The target was a Bro-N domain-containing protein from Enterobacterales, possibly a single domain of it, and the binder was a nanobody.

Target sequence: MTNQLTFKAHTLETVEHDGKIWFTAATLAKALEYSRGDKITQLYSRNADEFTPCMSINLNLRFNGLNNSLREKAVRVFSLRGAHLISMFASTPVAKEFRRWLLDLIEEEAKRQQQALPVP

Starting nanobody: DVQLVESGGGLVQPGGSLRLSCAASGRTFSVSSMGWFRQAPGKAREFVVAINFQGRTKDAVSLEGRFTISRDNAKNTVYLQINSLRPEDTAVYYCASVSLLLLKDLDLPEQYLYWGQGTLVTVSS

Predicted structure:
Amino acid sequence: MTNQLTFKAHTLETVEHDGKIWFTAATLAKALEYSRGDKITQLYSRNADEFTPCMSINLNLRFNGLNNSLREKAVRVFSLRGAHLISMFASTPVAKEFRRWLLDLIEEEAKRQQQALPVP
Amino acid sequence: DVQLVESGGGLVQPGGSLRLSCAASGRTFSVSSMGWFRQAPGKAREFVVAINFQGRTKDAVSLEGRFTISRDNAKNTVYLQINSLRPEDTAVYYCASVSLLLLKDLDLPEQYLYWGQGTLVTVSS
Repeated sequence: MTNQLTFKAHTLETVEHDGKIWFTAATLAKALEYSRGDKITQLYSRNADEFTPCMSINLNLRFNGLNNSLREKAVRVFSLRGAHLISMFASTPVAKEFRRWLLDLIEEEAKRQQQALPVP
Repeated sequence: DVQLVESGGGLVQPGGSLRLSCAASGRTFSVSSMGWFRQAPGKAREFVVAINFQGRTKDAVSLEGRFTISRDNAKNTVYLQINSLRPEDTAVYYCASVSLLLLKDLDLPEQYLYWGQGTLVTVSS
């Protein structure tokens, strides 16, 4: 199943987990226009003490392998907030625009959650 | 902020069909989940059908599949196709929107942040 978002000209894959939307490290590298696939993992590793479990976790994701076999791979994923923090460490020209896009989504998520609460 | 404008309402005969449109503006449309709700005179607003940002849909079972939603992201527009119209479908139809709403919450009006002004559909002979 393809869960996708669009940011500028980029189609970004998403993962649904625990009622939330998550981005893989590979997806964030694409959005931030890094040429190296491992750059996001490096940024995470250098700054890991700033991330909480609500920002980043490891998930076992399933994908098709050879002969339609199901394979699993542990993949680091980032929530909207985790993706925003990663983009604060990014040095690419697109990072500012991506951060703004993420903040808009985070704000709407917060408003929706506030609106759904019982009347105080 | 998102602005929603419904159109396409009007007077139709029972058994007919009608297509409503909801044009959206705002910087979050590509991630938007969109729903259609309706309110008949003297009744509570009820869920009709919705489509989330992933293209997954949910519809009200009581409406027997007569209501179909689709979206055109290039035009920032969602559509509601209403078939086999009945007099009890007479209502004001509202478009609603919020970012990143997952399937399990798609029928809950309190989850939607932005609402259009509505378009009237009248079904009578």

The target site combined a hydrophobic patch (Leu5, Ile21, Leu80, Leu105), nearby loop and strand residues, and a polar helical face bearing Asp104, Glu108, Lys111, Arg112 and Gln115. All structures and binding outcomes described here were computed rather than measured. Numbering is sequential along each chain, not by an antibody scheme. Mutations were made in the incumbent, the best nanobody up to that point.

## Design 1

With p.Val98Phe+p.Tyr112Phe, the nanobody was predicted to bind far more loosely than the starting incumbent. In CDR3, Val98 had rested against target Arg112, and the Tyr112 backbone had hydrogen-bonded to target Gln115. The variant could not be placed reliably. Phenylalanine retains that backbone, so crowding at position 98 was plausible, though unproven.

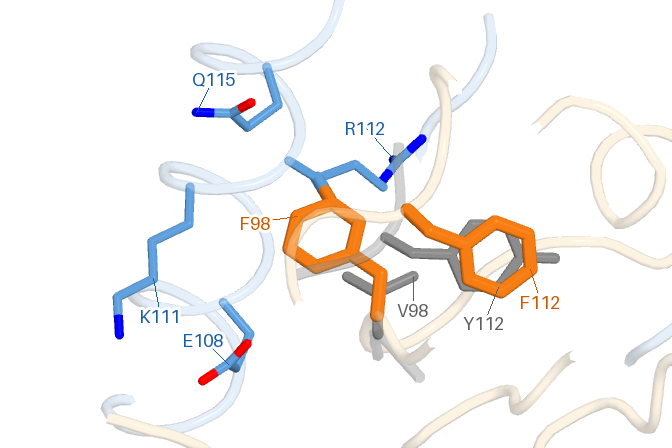
View of p.Val98Phe+p.Tyr112Phe near target Glu108, Arg112 and Gln115, with old side chains gray, new ones orange and target residues blue. In every panel, a dashed line is a polar contact in that particular model; the text goes by what most predictions agree on, which may be fewer bonds.

## Design 2

Judged against the incumbent, the modelled hold of p.Gln54Asn+p.Leu102Ser was much looser. Gln54 in CDR2 had hydrogen-bonded to target Asn3, while Leu102 in CDR3 had covered target Glu16, Gly19 and Ile21. No dependable complex emerged. Shorter reach at position 54 or lost nonpolar surface at 102 could have been responsible.

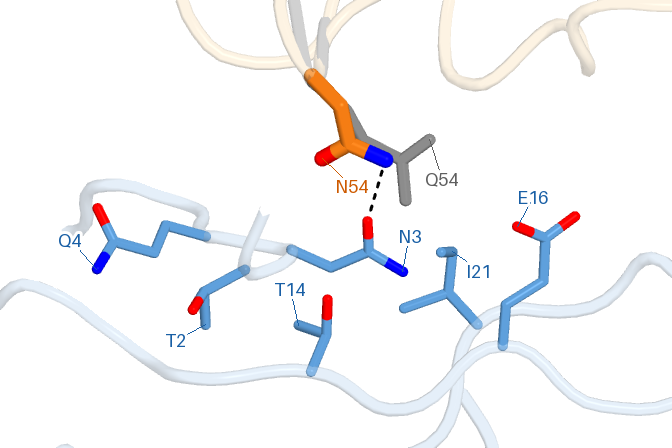
View of p.Gln54Asn near target Asn3, Gln4 and Thr14.

## Design 3

The pair p.Leu102Thr+p.Tyr114Phe seemed to hurt predicted binding severely. Threonine offered less hydrocarbon to target Ile21, and phenylalanine lacked the hydroxyl with which CDR3 Tyr114 had probably hydrogen-bonded to target Glu108. The binding mode became uncertain, and either loss may have contributed.

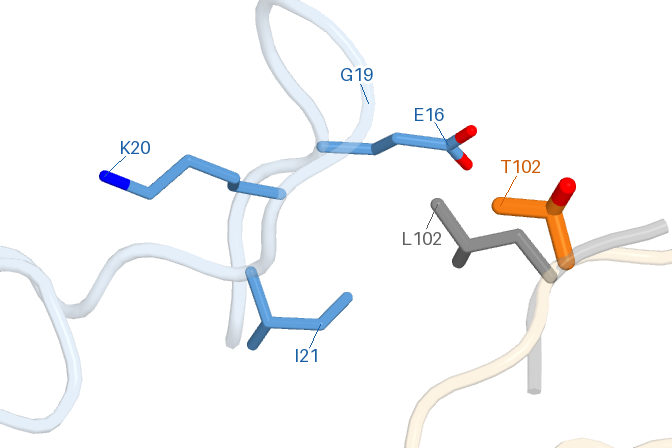
View of p.Leu102Thr near target Glu16, Gly19 and Ile21, with the variant laid onto the earlier pose.

## Design 4

The CDR1 mutations p.Arg27Lys+p.Phe29Ser greatly improved predicted affinity, and this design became the incumbent. Lys27 kept the salt bridge that arginine had made with target Asp104, though not its packing. Neither residue at position 29 touched the target consistently.

Elsewhere, binder Ser30 gained a hydrogen bond to target Glu108, and binder Phe53 gained contact with target Thr14 and a main-chain hydrogen bond with target Gln4. Binder Val31 left target Leu105, and binder Gln54 lost its hydrogen bond to target Asn3. The benefit may therefore have come from resettled loops, with neither mutation tested alone.

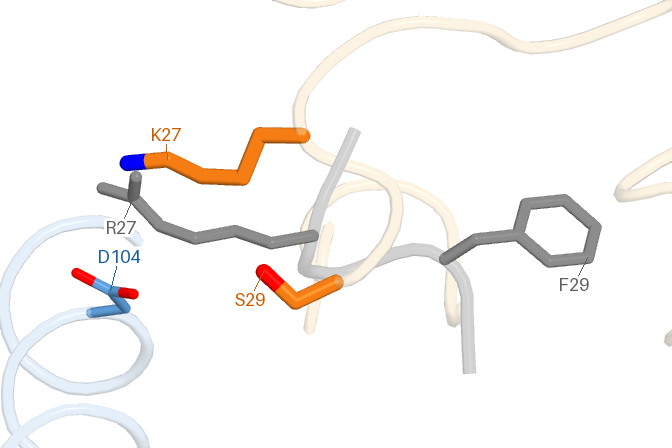
View of p.Arg27Lys+p.Phe29Ser with target Asp104.

## Design 5

Carrying p.Leu100Asn+p.Leu113Val, the modelled complex appeared far less stable than the incumbent's. In CDR3, Leu100 had nestled among target Leu5, Ile21 and Leu80, and Leu113 had lain along target Glu108, Lys111 and Arg112. No trustworthy arrangement was found. An amide would be poorly satisfied among hydrophobic residues, and valine may have been too short to span the helical face.

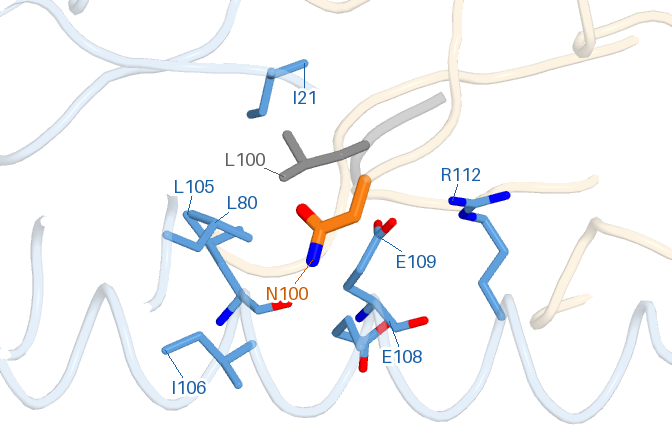
View of p.Leu100Asn near target Ile21, Leu80 and Leu105, with the variant superposed on the earlier pose.

## Design 6

With p.Ser30Asn+p.Tyr114His, the nanobody was predicted to bind more tightly, and both mutations were carried into the new incumbent. Ser30 in CDR1 and Tyr114 in CDR3 had each hydrogen-bonded to target Glu108. Asparagine and histidine preserved these bonds and also packed against the glutamate. Both can donate to a carboxylate, and the closer fit plausibly explained their joint gain.

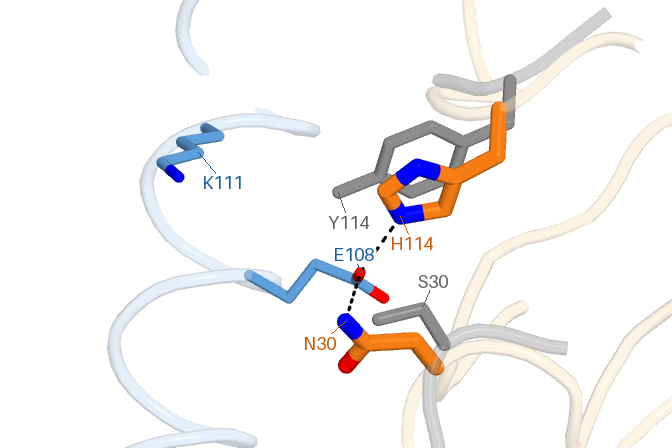
View of p.Ser30Asn+p.Tyr114His with target Glu108 and Lys111.

## Design 7

Relative to the incumbent, the computed grip of p.Phe53Arg+p.Leu100Phe was much weaker. Phe53 in CDR2 had lain against target Leu5, Thr14 and Ile21 while pairing with the Gln4 backbone, and Leu100 had contacted target Leu5 and Leu80. The variant had no well-defined position. Arginine brought charge to a largely nonpolar surface, and a rigid ring may have fitted poorly in leucine's place.

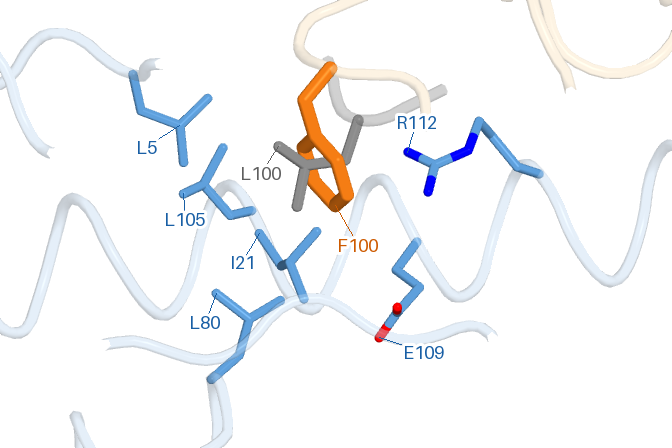
View of p.Leu100Phe near target Leu5, Ile21, Leu80 and Leu105.

## Design 8

The combination p.Lys27His+p.Val98Tyr seemed very harmful to predicted binding. Lys27 had formed a salt bridge with target Asp104, which a shorter, mostly neutral histidine would struggle to maintain. Tyrosine added bulk where Val98 had met target Arg112. Without a credible complex, these explanations remained inferences.

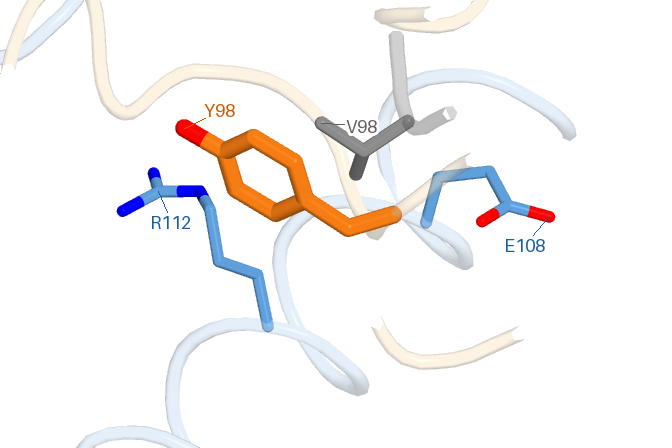
View of p.Val98Tyr near target Glu108 and Arg112.

## Design 9

The mutations p.Ser99Arg+p.Leu102His sharply weakened predicted affinity. Ser99 in CDR3 had hydrogen-bonded to target Glu108 through both backbone and side chain. Arginine complemented that charge but may have been too long for so close an approach, while histidine put a polar ring where Leu102 had met target Ile21. The variant's placement was unresolved.

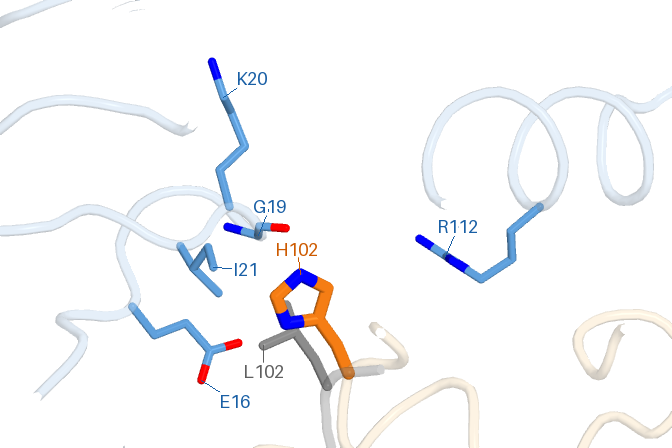
View of p.Leu102His near target Glu16, Gly19 and Ile21.

## Design 10

Carrying p.Ser29Phe+p.Gly55Leu, the complex was computed to be far less stable. In the incumbent, Ser29 had touched target Leu105, and CDR2 Gly55 had grazed target Thr2. Neither replacement made a persistent contact. Binder Asn30 lost its hydrogen bond and packing with target Glu108, and binder Lys27 its packing with target Asp104.

Binder Val31 instead met target Leu5 and Leu105, and binder Gln54 again bonded to target Asn3. This partial return to the starting arrangement suggested that a small residue at position 29 helped seat CDR1, although replacing the flexible glycine could also have mattered.

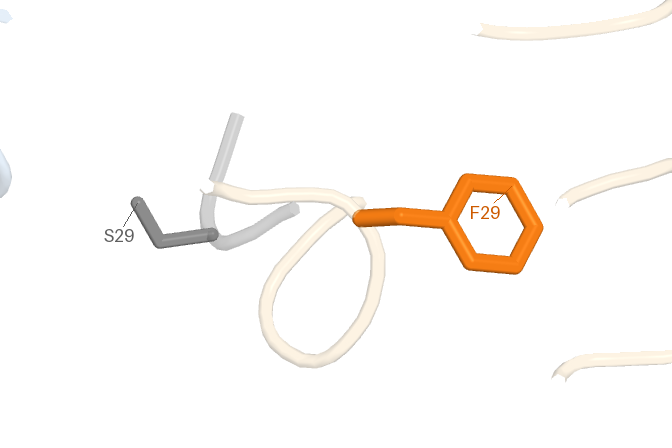
View of p.Ser29Phe, with the old binder laid onto the new pose and no target residue near enough to draw.

## Design 11

With p.Asn30His+p.Leu100Arg, the nanobody was expected to bind far more loosely, and it found no convincing orientation. Asn30 had hydrogen-bonded to target Glu108, a geometry that histidine might not reproduce. Arginine replaced the leucine beside target Leu5 and Leu80, where burying a charge would probably be costly.

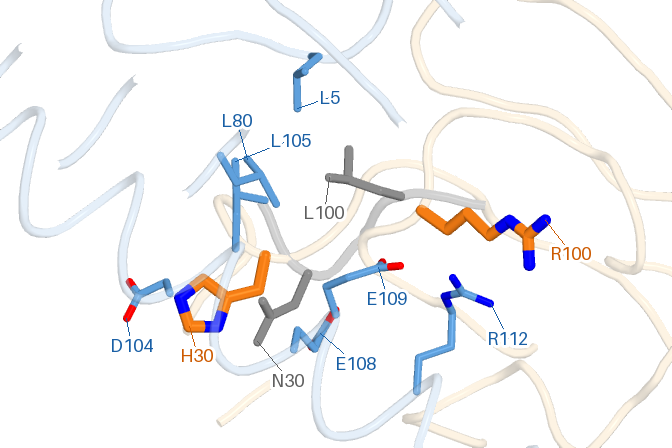
View of p.Asn30His+p.Leu100Arg near target Leu5, Leu80 and Glu108, with the variant laid onto the earlier pose.

## Design 12

Against the incumbent, the predicted hold of p.Asn52Ser+p.Tyr112Asn was far looser, with no reliable binding geometry. Asn52 in CDR2 had only brushed target Gln4, and binder Tyr112 had bonded to target Gln115 through its backbone. These contacts did not explain the size of the loss; either side chain may have supported its own loop.

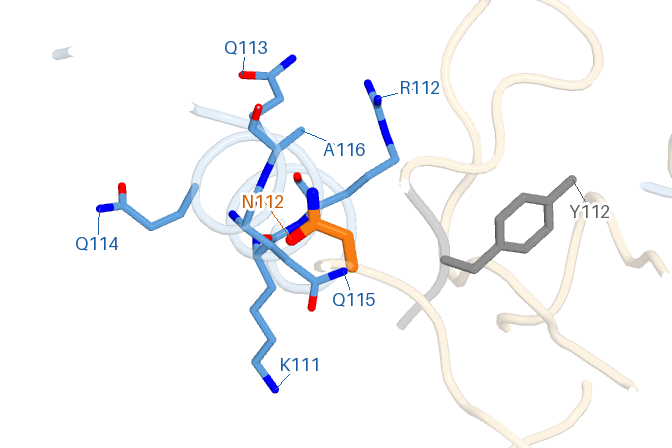
View of p.Tyr112Asn near target Lys111, Arg112 and Gln115, with the variant superposed on the earlier pose.

## Design 13

The pair p.Val98Leu+p.Leu102Tyr appeared to damage modelled binding badly. Val98 had abutted target Arg112, and Leu102 had fitted against target Glu16, Gly19 and Ile21. Both replacements were larger, and the complex could not be modelled with confidence. Shape, as well as hydrophobicity, may have mattered at these positions.

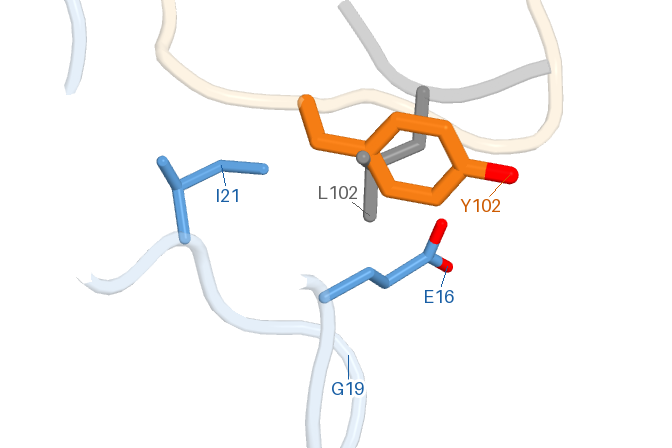
View of p.Leu102Tyr near target Glu16, Gly19 and Ile21, with the variant laid onto the earlier pose.

## Design 14

The mutations p.Leu100Ala+p.Gln111Tyr greatly reduced predicted affinity and left the pose in doubt. Alanine probably fell short of target Leu5 and Leu80, which Leu100 had reached. Tyrosine removed the CDR3 Gln111 amide, which had hydrogen-bonded to target Arg112.

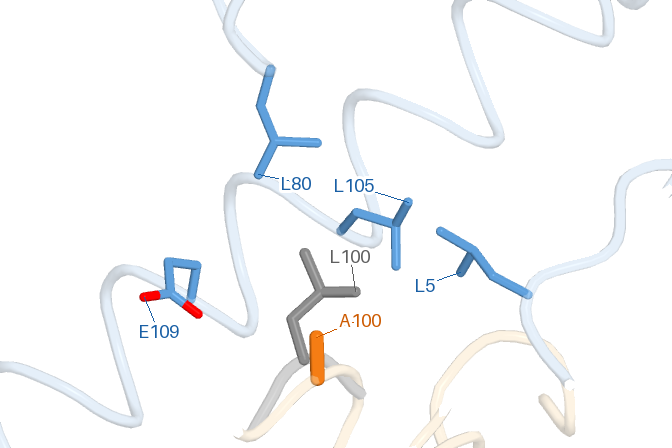
View of p.Leu100Ala near target Leu5, Leu80 and Leu105, with the variant superposed on the earlier pose.

## Design 15

Carrying p.Leu100Ala+p.Leu102Ser, the predicted complex appeared much less stable. These leucines had together covered target Leu5 and Leu80 and the surface around Gly19 and Ile21. No secure binding mode remained, consistent with the removal of much of CDR3's hydrophobic contact.

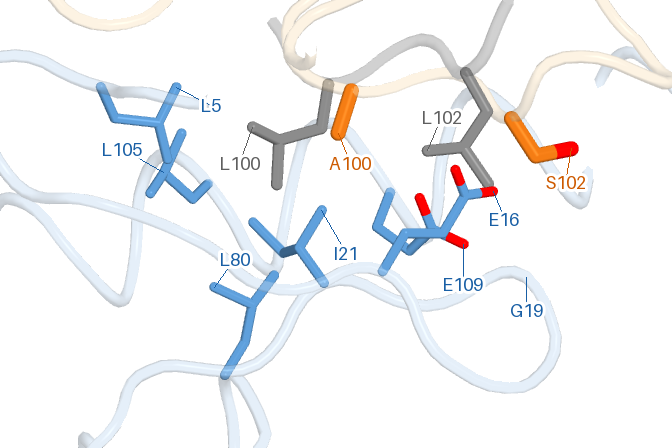
View of p.Leu100Ala+p.Leu102Ser near target Leu5, Gly19, Ile21 and Leu80.

## Overall best design

Design 6, carrying p.Arg27Lys+p.Phe29Ser+p.Ser30Asn+p.Tyr114His, was best overall. Its interface was modelled confidently, and it was predicted to bind far better than the starting nanobody.

Final sequence: DVQLVESGGGLVQPGGSLRLSCAASGKTSNVSSMGWFRQAPGKAREFVVAINFQGRTKDAVSLEGRFTISRDNAKNTVYLQINSLRPEDTAVYYCASVSLLLLKDLDLPEQYLHWGQGTLVTVSS

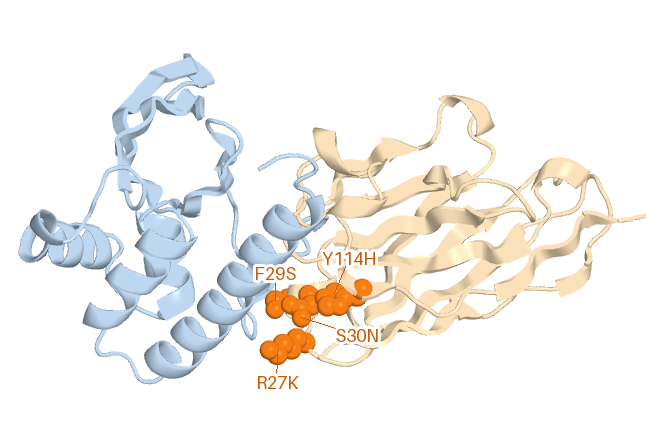
The whole final complex, with the target pale blue, the binder pale orange and side chains differing from the start as orange spheres.

## What the predictions favored

The predictions favored nonpolar cover of target Leu5, Ile21 and Leu80 by binder Phe53, Leu100 and Leu102. On the helix, they favored binder Lys27 opposite target Asp104, a small Ser29 beside target Leu105, and compact hydrogen-bond donors (binder Asn30, Ser99 and His114) around target Glu108. Target Arg112 was met by aliphatic binder residues Val98, Leu101 and Leu113 and by the Gln111 amide, while the backbone of binder Glu110 and Tyr112 engaged target Gln115.

Because mutations came in pairs, individual preferences remained inferences. The computed outcomes argued against smaller, polar, charged or aromatic replacements for binder Leu100 and Leu102, against extra bulk at binder positions 29, 98 and 99, and against giving up the positive charge facing target Asp104.